User: Which surface of this TetR family transcriptional regulator, from the Parcubacteria group, does my minibinder cover?

Target: MEPGTREKILAAARELFANQGFKSTSMSDIAAHVGITKAGLYYFFKNKESLYIAIVDDALRAAYEYLEQAVYSSNDLYRMIEALLVVGMRMGASFRAIEPGALDRSAPPYAAIVQRFEDVRRLVVACIERSGLPDPDVAAEVVLNAVHAYVVHTQCGVPRINQLDYARYLASIISNTKRT

Starting binder: MSEQLTVKEAVEKIDREGRDPDDAGAVLFPGLAGSPKNDAHVRAARDAVDANPGASIFSTLLYLLENNPIADEDVAIVLRIFVALFRLAQRRR

The two are predicted to dock like this:
Amino acid sequence: MEPGTREKILAAARELFANQGFKSTSMSDIAAHVGITKAGLYYFFKNKESLYIAIVDDALRAAYEYLEQAVYSSNDLYRMIEALLVVGMRMGASFRAIEPGALDRSAPPYAAIVQRFEDVRRLVVACIERSGLPDPDVAAEVVLNAVHAYVVHTQCGVPRINQLDYARYLASIISNTKRT
Amino acid sequence: MSEQLTVKEAVEKIDREGRDPDDAGAVLFPGLAGSPKNDAHVRAARDAVDANPGASIFSTLLYLLENNPIADEDVAIVLRIFVALFRLAQRRR
């Protein structure tokens, strides 16, 4: 198999799932789009669900690499929240063309996705700890939940609050929390 | 037997081999190298980094996203290329 075939398969699957939908896209469609045989495609991916999981995994890895760079270049909670919002708005939107209900939660690839979310949480905890703020595990959960809610509401067309104002206000709340 | 490099590994490879930072797209995504779409992604990321010398990674990414029509399905690819180019620019300052 030629170098880069896995990447071509993932790119093709992203495009077809986004344009046709997950259910309407077959393994044959993906193989044809890449210019490989169906057997060649099955060498890399057992089924369509495995492709979807790999796409999600790749997106989370890209998000992690951005957030990691952002966190280690700044101790600023406001900037960390801003980064989380940018990732959530753009990466969350890119997953809407893919049906999340297709994930098999018992499969080993799902556990890897869960670990990637945990890796992001640990970056947020580290940022809060390095800022000297109290209760970093609790604060990180509050931050992540508030970011998630903002992203969901914005995608539904509800919120009117500027993303940067939201980040600044949230950072202020967390930064002024009393130690216990 | 081709495994996708991390951004860190790609940056280290480019620096070690003395390659042009614009090679980040081909190093991270050899299977997509040379396609018009991938070349456009590299151009967009490089232009954002060059337009914002000394700026934070946060503001530079916002510049990239605000000034380029990037399809949602391409964001992960663009983001990895961008982080690589941002890191290379920092190391070569």

Reply: It covers a helical face. The binder's fourth and fifth helices lie over target Ala62, Tyr66 and Met91, bordered by the polar Glu65, Gln69 and Arg90, while a binder loop reaches target Glu7 and Lys8. All structures and effects here come from comparing computed models of the interface, not from measurement.

User: What happens to the binder with proline in place of Asp72 and valine in place of Ala76?

Reply: Predicted affinity decreases sharply. In the fifth helix, Asp72 forms a salt bridge with target Arg90, and Ala76 rests against target Ala59. The mutant cannot be placed reliably, so lost charge pairing and crowding are only possible causes.

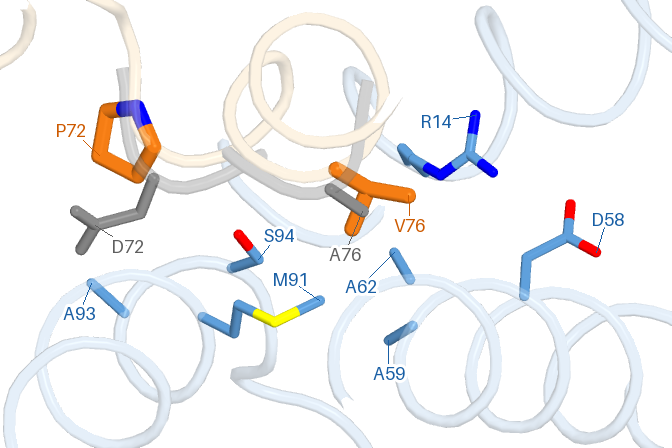
Valine in place of Ala76 and proline in place of Asp72, with old side chains gray, new ones orange and target residues, including Ala59 and Met91, blue. These views use one predicted model apiece and draw its polar contacts as dashes; the text goes by what most predictions agree on, which may be fewer bonds.

User: And phenylalanine in place of Ile57, with alanine in place of Asp72?

Reply: This mutant is a far poorer predicted binder, with no dependable pose. Ile57, in the fourth helix, fits against target Tyr66, Gln69 and Ala70, where a ring may be too bulky, and alanine cannot keep the salt bridge. The starting sequence remains the working design.

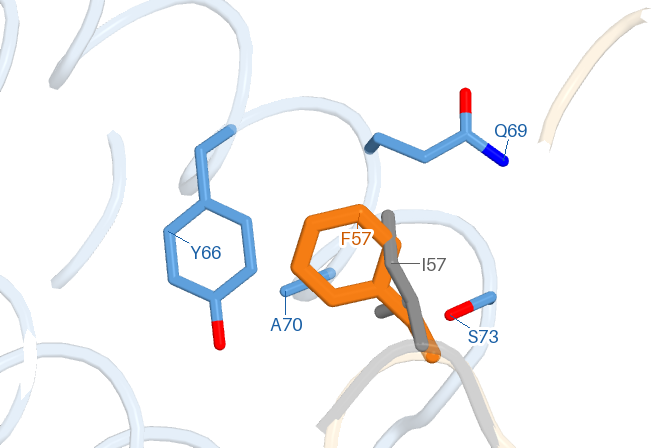
Phenylalanine in place of Ile57, overlaid on the earlier pose beside target Tyr66, Gln69 and Ala70.

User: What about leucine in place of Ile14 and tyrosine in place of Phe29?

Reply: The pair is expected to enhance affinity, and both join the working design. In the loop, Phe29 only grazes target Glu7, whereas Tyr29 settles against it, perhaps because a hydroxyl suits that polar neighbour. Position 14, in the first helix, has no steady target contact either way, but could still contribute.

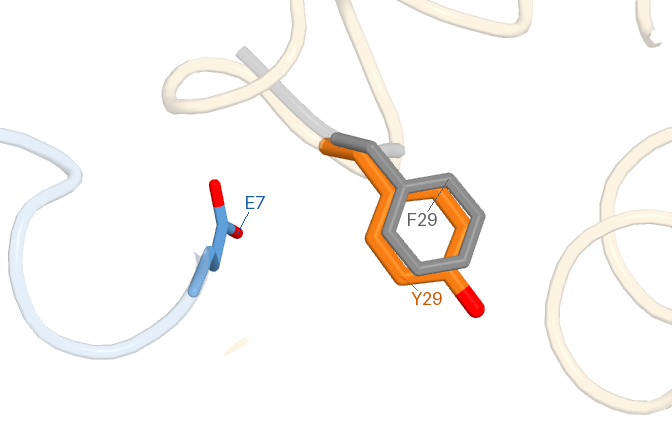
Tyrosine in place of Phe29, beside target Glu7.

User: How does tyrosine in place of Asn38 fare with proline in place of Ala71?

Reply: Predicted affinity increases, so both are kept. Tyr38, in the third helix, reaches target Ala11, where asparagine has no lasting contact. Position 71 only brushes target Arg90 before and after, though proline may stiffen its loop. Target Arg61 also gains contact with binder Arg80 and loses a hydrogen bond to binder Gln4.

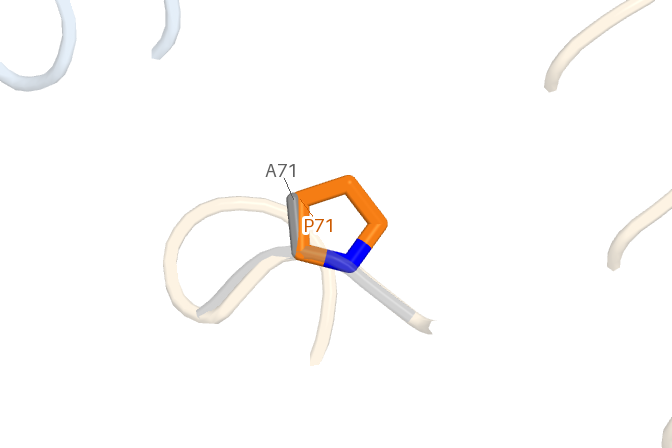
Proline in place of Ala71, with no target residue close enough to draw.

User: Suppose we put arginine in place of Glu3 and glutamine in place of Ile70?

Reply: That is expected to reduce affinity greatly. Both sit in loops: Glu3 has no steady target partner, while Ile70 makes a backbone hydrogen bond to target Arg90. Isoleucine may hold that backbone in position, but the mutant's placement is too uncertain to tell.

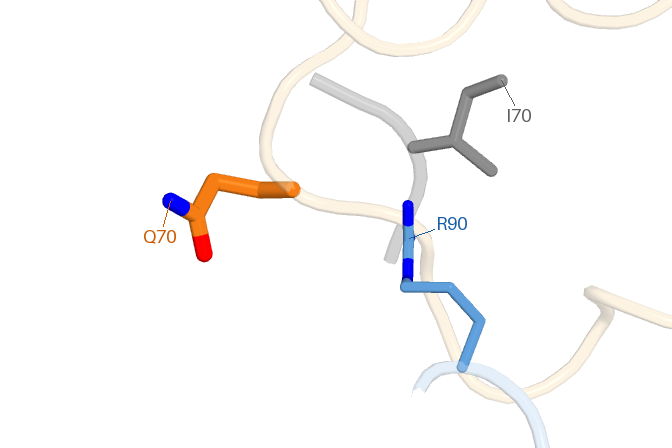
Glutamine in place of Ile70, overlaid on the earlier pose near target Arg90.

User: What does proline in place of Asp72 do alongside serine in place of Ala89?

Reply: It gives a far poorer predicted binder. Pro72 trades the salt bridge with target Arg90 for a backbone hydrogen bond to target Ser94, and binder Gln90 loses its hydrogen bond to target Gln69. Position 89 stays off the interface, making proline the likelier cause.

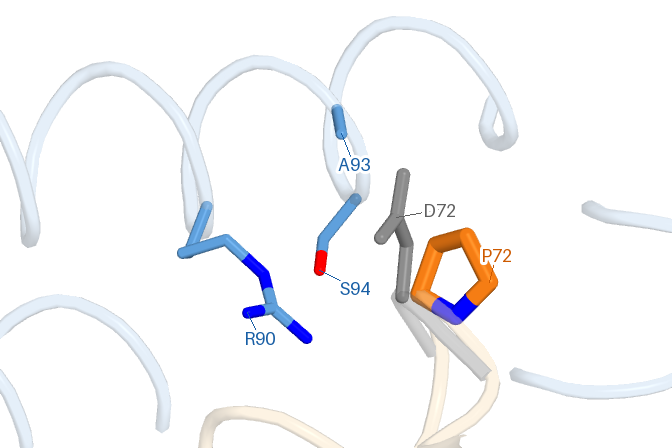
Proline in place of Asp72, near target Arg90, Ala93 and Ser94.

User: And threonine in place of Leu61, with tryptophan in place of Val75?

Reply: Predicted affinity is essentially unchanged, and the working design stands. Thr61, in the fourth helix, keeps leucine's contact with target Tyr66 and adds a hydrogen bond. Val75, in the fifth, touches target Arg90 and Met91, but tryptophan retains only Arg90. Gains and losses may cancel.

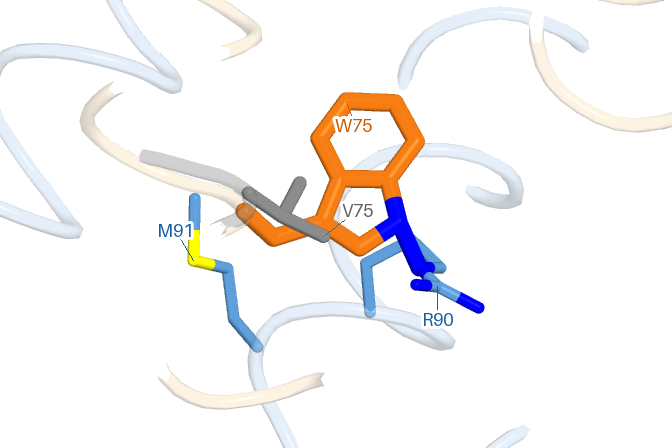
Tryptophan in place of Val75, beside target Arg90 and Met91.

User: What about asparagine in place of Tyr38 and valine in place of Phe86?

Reply: This mutant is a poorer predicted binder. The contact between Tyr38 and target Ala11 disappears, as does that between binder Pro30 and target Glu7. Either side chain at position 86, in the fifth helix, merely skims target Gln69, so removing tyrosine may matter more.

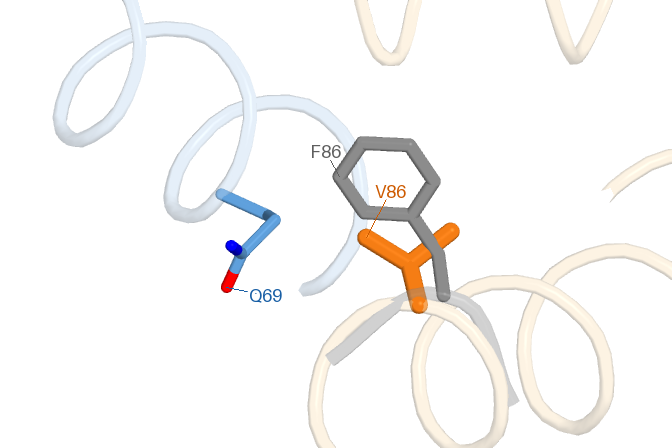
Valine in place of Phe86, near target Gln69.

User: How about phenylalanine in place of Val75, with valine in place of Phe86?

Reply: Predicted affinity increases, and both mutations enter the working design. Phe75 meets target Arg90 and Met91 as valine does, but its ring plausibly covers their long side chains more fully. Val86 remains peripheral, while binder Arg87 gains a hydrogen bond to target Gln69. Neither mutation is tested alone.

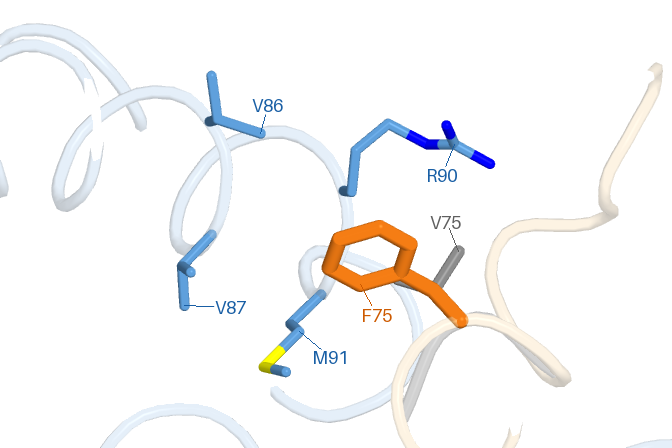
Phenylalanine in place of Val75, among target Val86, Val87, Arg90 and Met91.

User: What follows from tryptophan in place of Tyr29 and valine in place of Phe75?

Reply: Together they are expected to reduce affinity. Tyr29 now only grazes target Glu7 and Asp58, and tryptophan lies more firmly against Glu7. Val75 still reaches target Arg90 and Met91. The smaller side chain may cover them less well, though tryptophan could also be responsible.

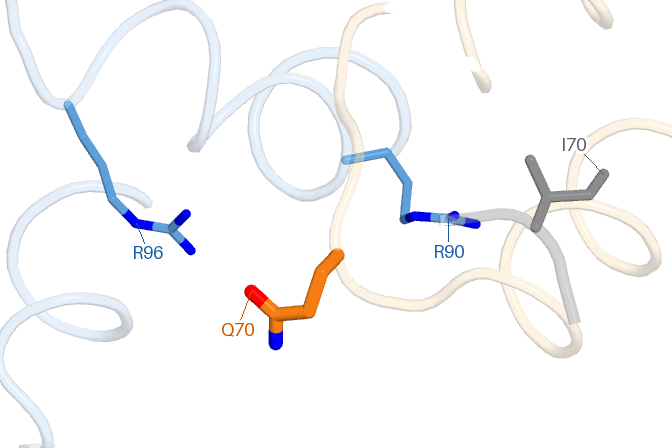
Glutamine in place of Ile70, overlaid on the earlier pose near target Arg90 and Arg96.

User: And tryptophan in place of Ser2, with glutamine in place of Ile70?

Reply: Predicted affinity decreases steeply for this mutant, which comes just before the Trp29 and Val75 mutant in the series and starts from the same working design. Ser2, in the opening loop, scarcely meets target Arg61, while Ile70 hydrogen bonds through the backbone to target Arg90. No trustworthy pose emerges for either mutant carrying Gln70, which casts suspicion on that mutation.

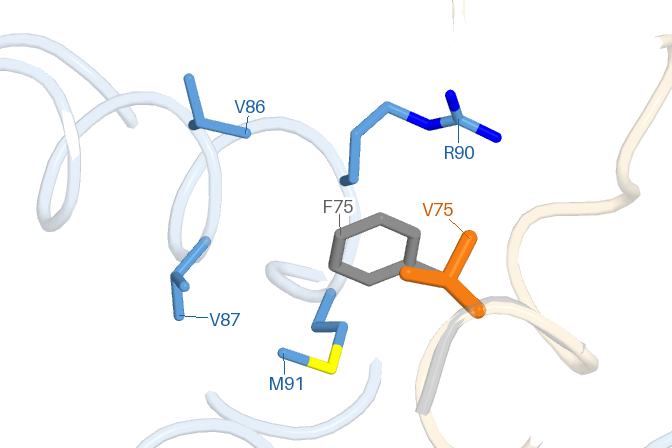
Valine in place of Phe75, among target Val86, Val87, Arg90 and Met91.

User: What about leucine in place of Tyr29 and isoleucine in place of Leu79?

Reply: The result is a poorer predicted binder. Leu29 stays marginal at target Glu7, and Ile79 keeps leucine's contacts with target Ala62 and Tyr66, so the contacts do not explain it. Isoleucine's branching near the backbone may suit the fifth helix less.

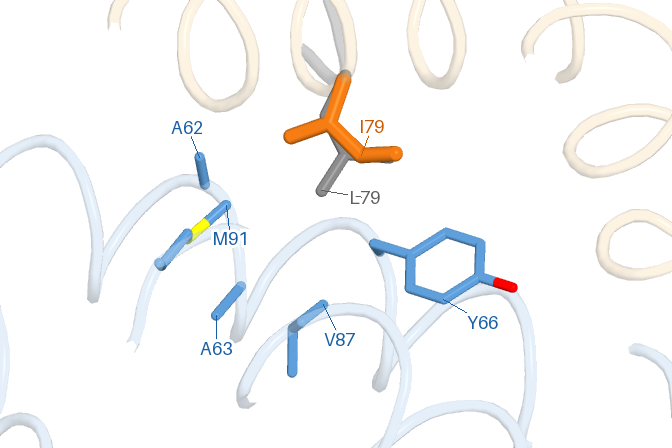
Isoleucine in place of Leu79, near target Ala62, Tyr66 and Met91.

User: And phenylalanine in place of both Tyr29 and Asp72?

Reply: Predicted affinity decreases. Phe29 rests against target Glu7, and Phe72 still touches target Arg90 but cannot form the salt bridge. This suggests that packing there does not substitute for a negative charge.

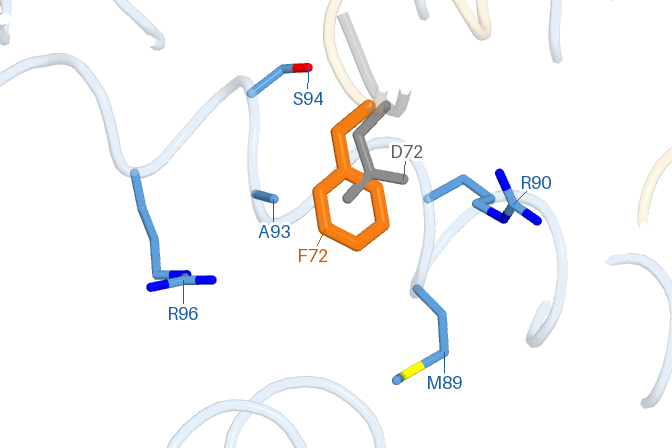
Phenylalanine in place of Asp72, near target Arg90, Ala93 and Ser94.

User: What happens with tryptophan in place of Leu5 and glutamine in place of Arg80?

Reply: These are expected to reduce affinity. Loop position 5 hardly reaches target Arg61 either way. Gln80, in the fifth helix, still touches target Ala62 and removes a like charge near Arg61, but gives up the salt bridge to target Glu65. Binder Val7 also loses its hydrogen bond there. New salt bridges from binder Arg87 to target Glu65 and Glu68 apparently do not compensate.

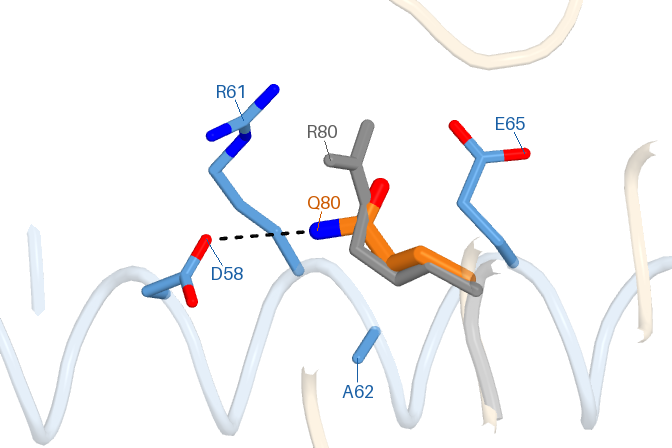
Glutamine in place of Arg80, near target Arg61, Ala62 and Glu65.

User: How does phenylalanine in place of Tyr29 fare with leucine in place of Pro30?

Reply: It is a far poorer predicted binder, without a reliable placement. Pro30 lies against target Glu7 and may shape the loop. The other mutant restoring Phe29 keeps its pose, which hints that losing proline is the larger problem.

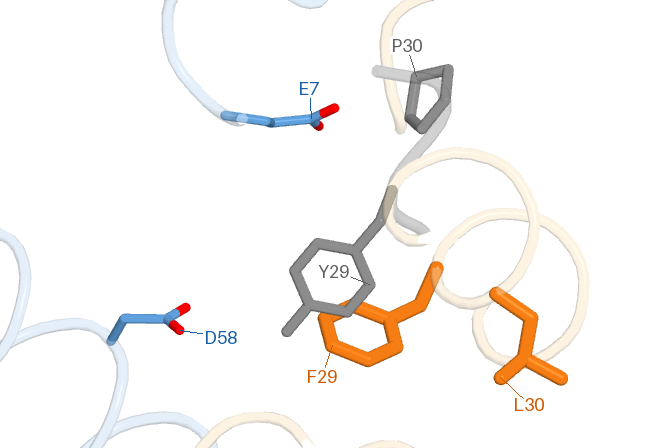
Phenylalanine in place of Tyr29 and leucine in place of Pro30, overlaid on the earlier pose near target Glu7 and Asp58.

User: Which design comes out best?

Reply: The working design with Leu14, Tyr29, Tyr38, Pro71, Phe75 and Val86, a far better predicted binder than the start, with a confidently modelled interface.

Its sequence: MSEQLTVKEAVEKLDREGRDPDDAGAVLYPGLAGSPKYDAHVRAARDAVDANPGASIFSTLLYLLENNPIPDEDFAIVLRIFVALVRLAQRRR

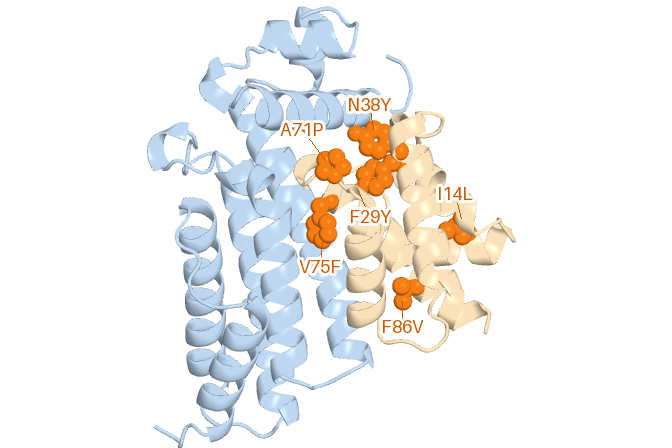
The final complex, target pale blue and binder pale orange, with side chains that differ from the start as orange spheres.

User: What does this target want from a binder?

Reply: The predictions favor a hydrophobic centre, with binder Ile57, Leu61, Leu79 and Val83 around target Tyr66, and Phe75 against target Arg90 and Met91. Around it they favor complementary charges: binder Asp72 for target Arg90, and binder Arg80 for target Glu65. Polar binder Arg87 and Gln90 supply hydrogen bonds to target Gln69. Tyrosines at binder positions 29 and 38 accompany gains, although neither keeps a firm contact in the final model.

They disfavor removing either salt bridge or replacing binder Pro30 or Ile70 in the contacting loops. Since the mutations come in pairs, each single-position preference remains an inference.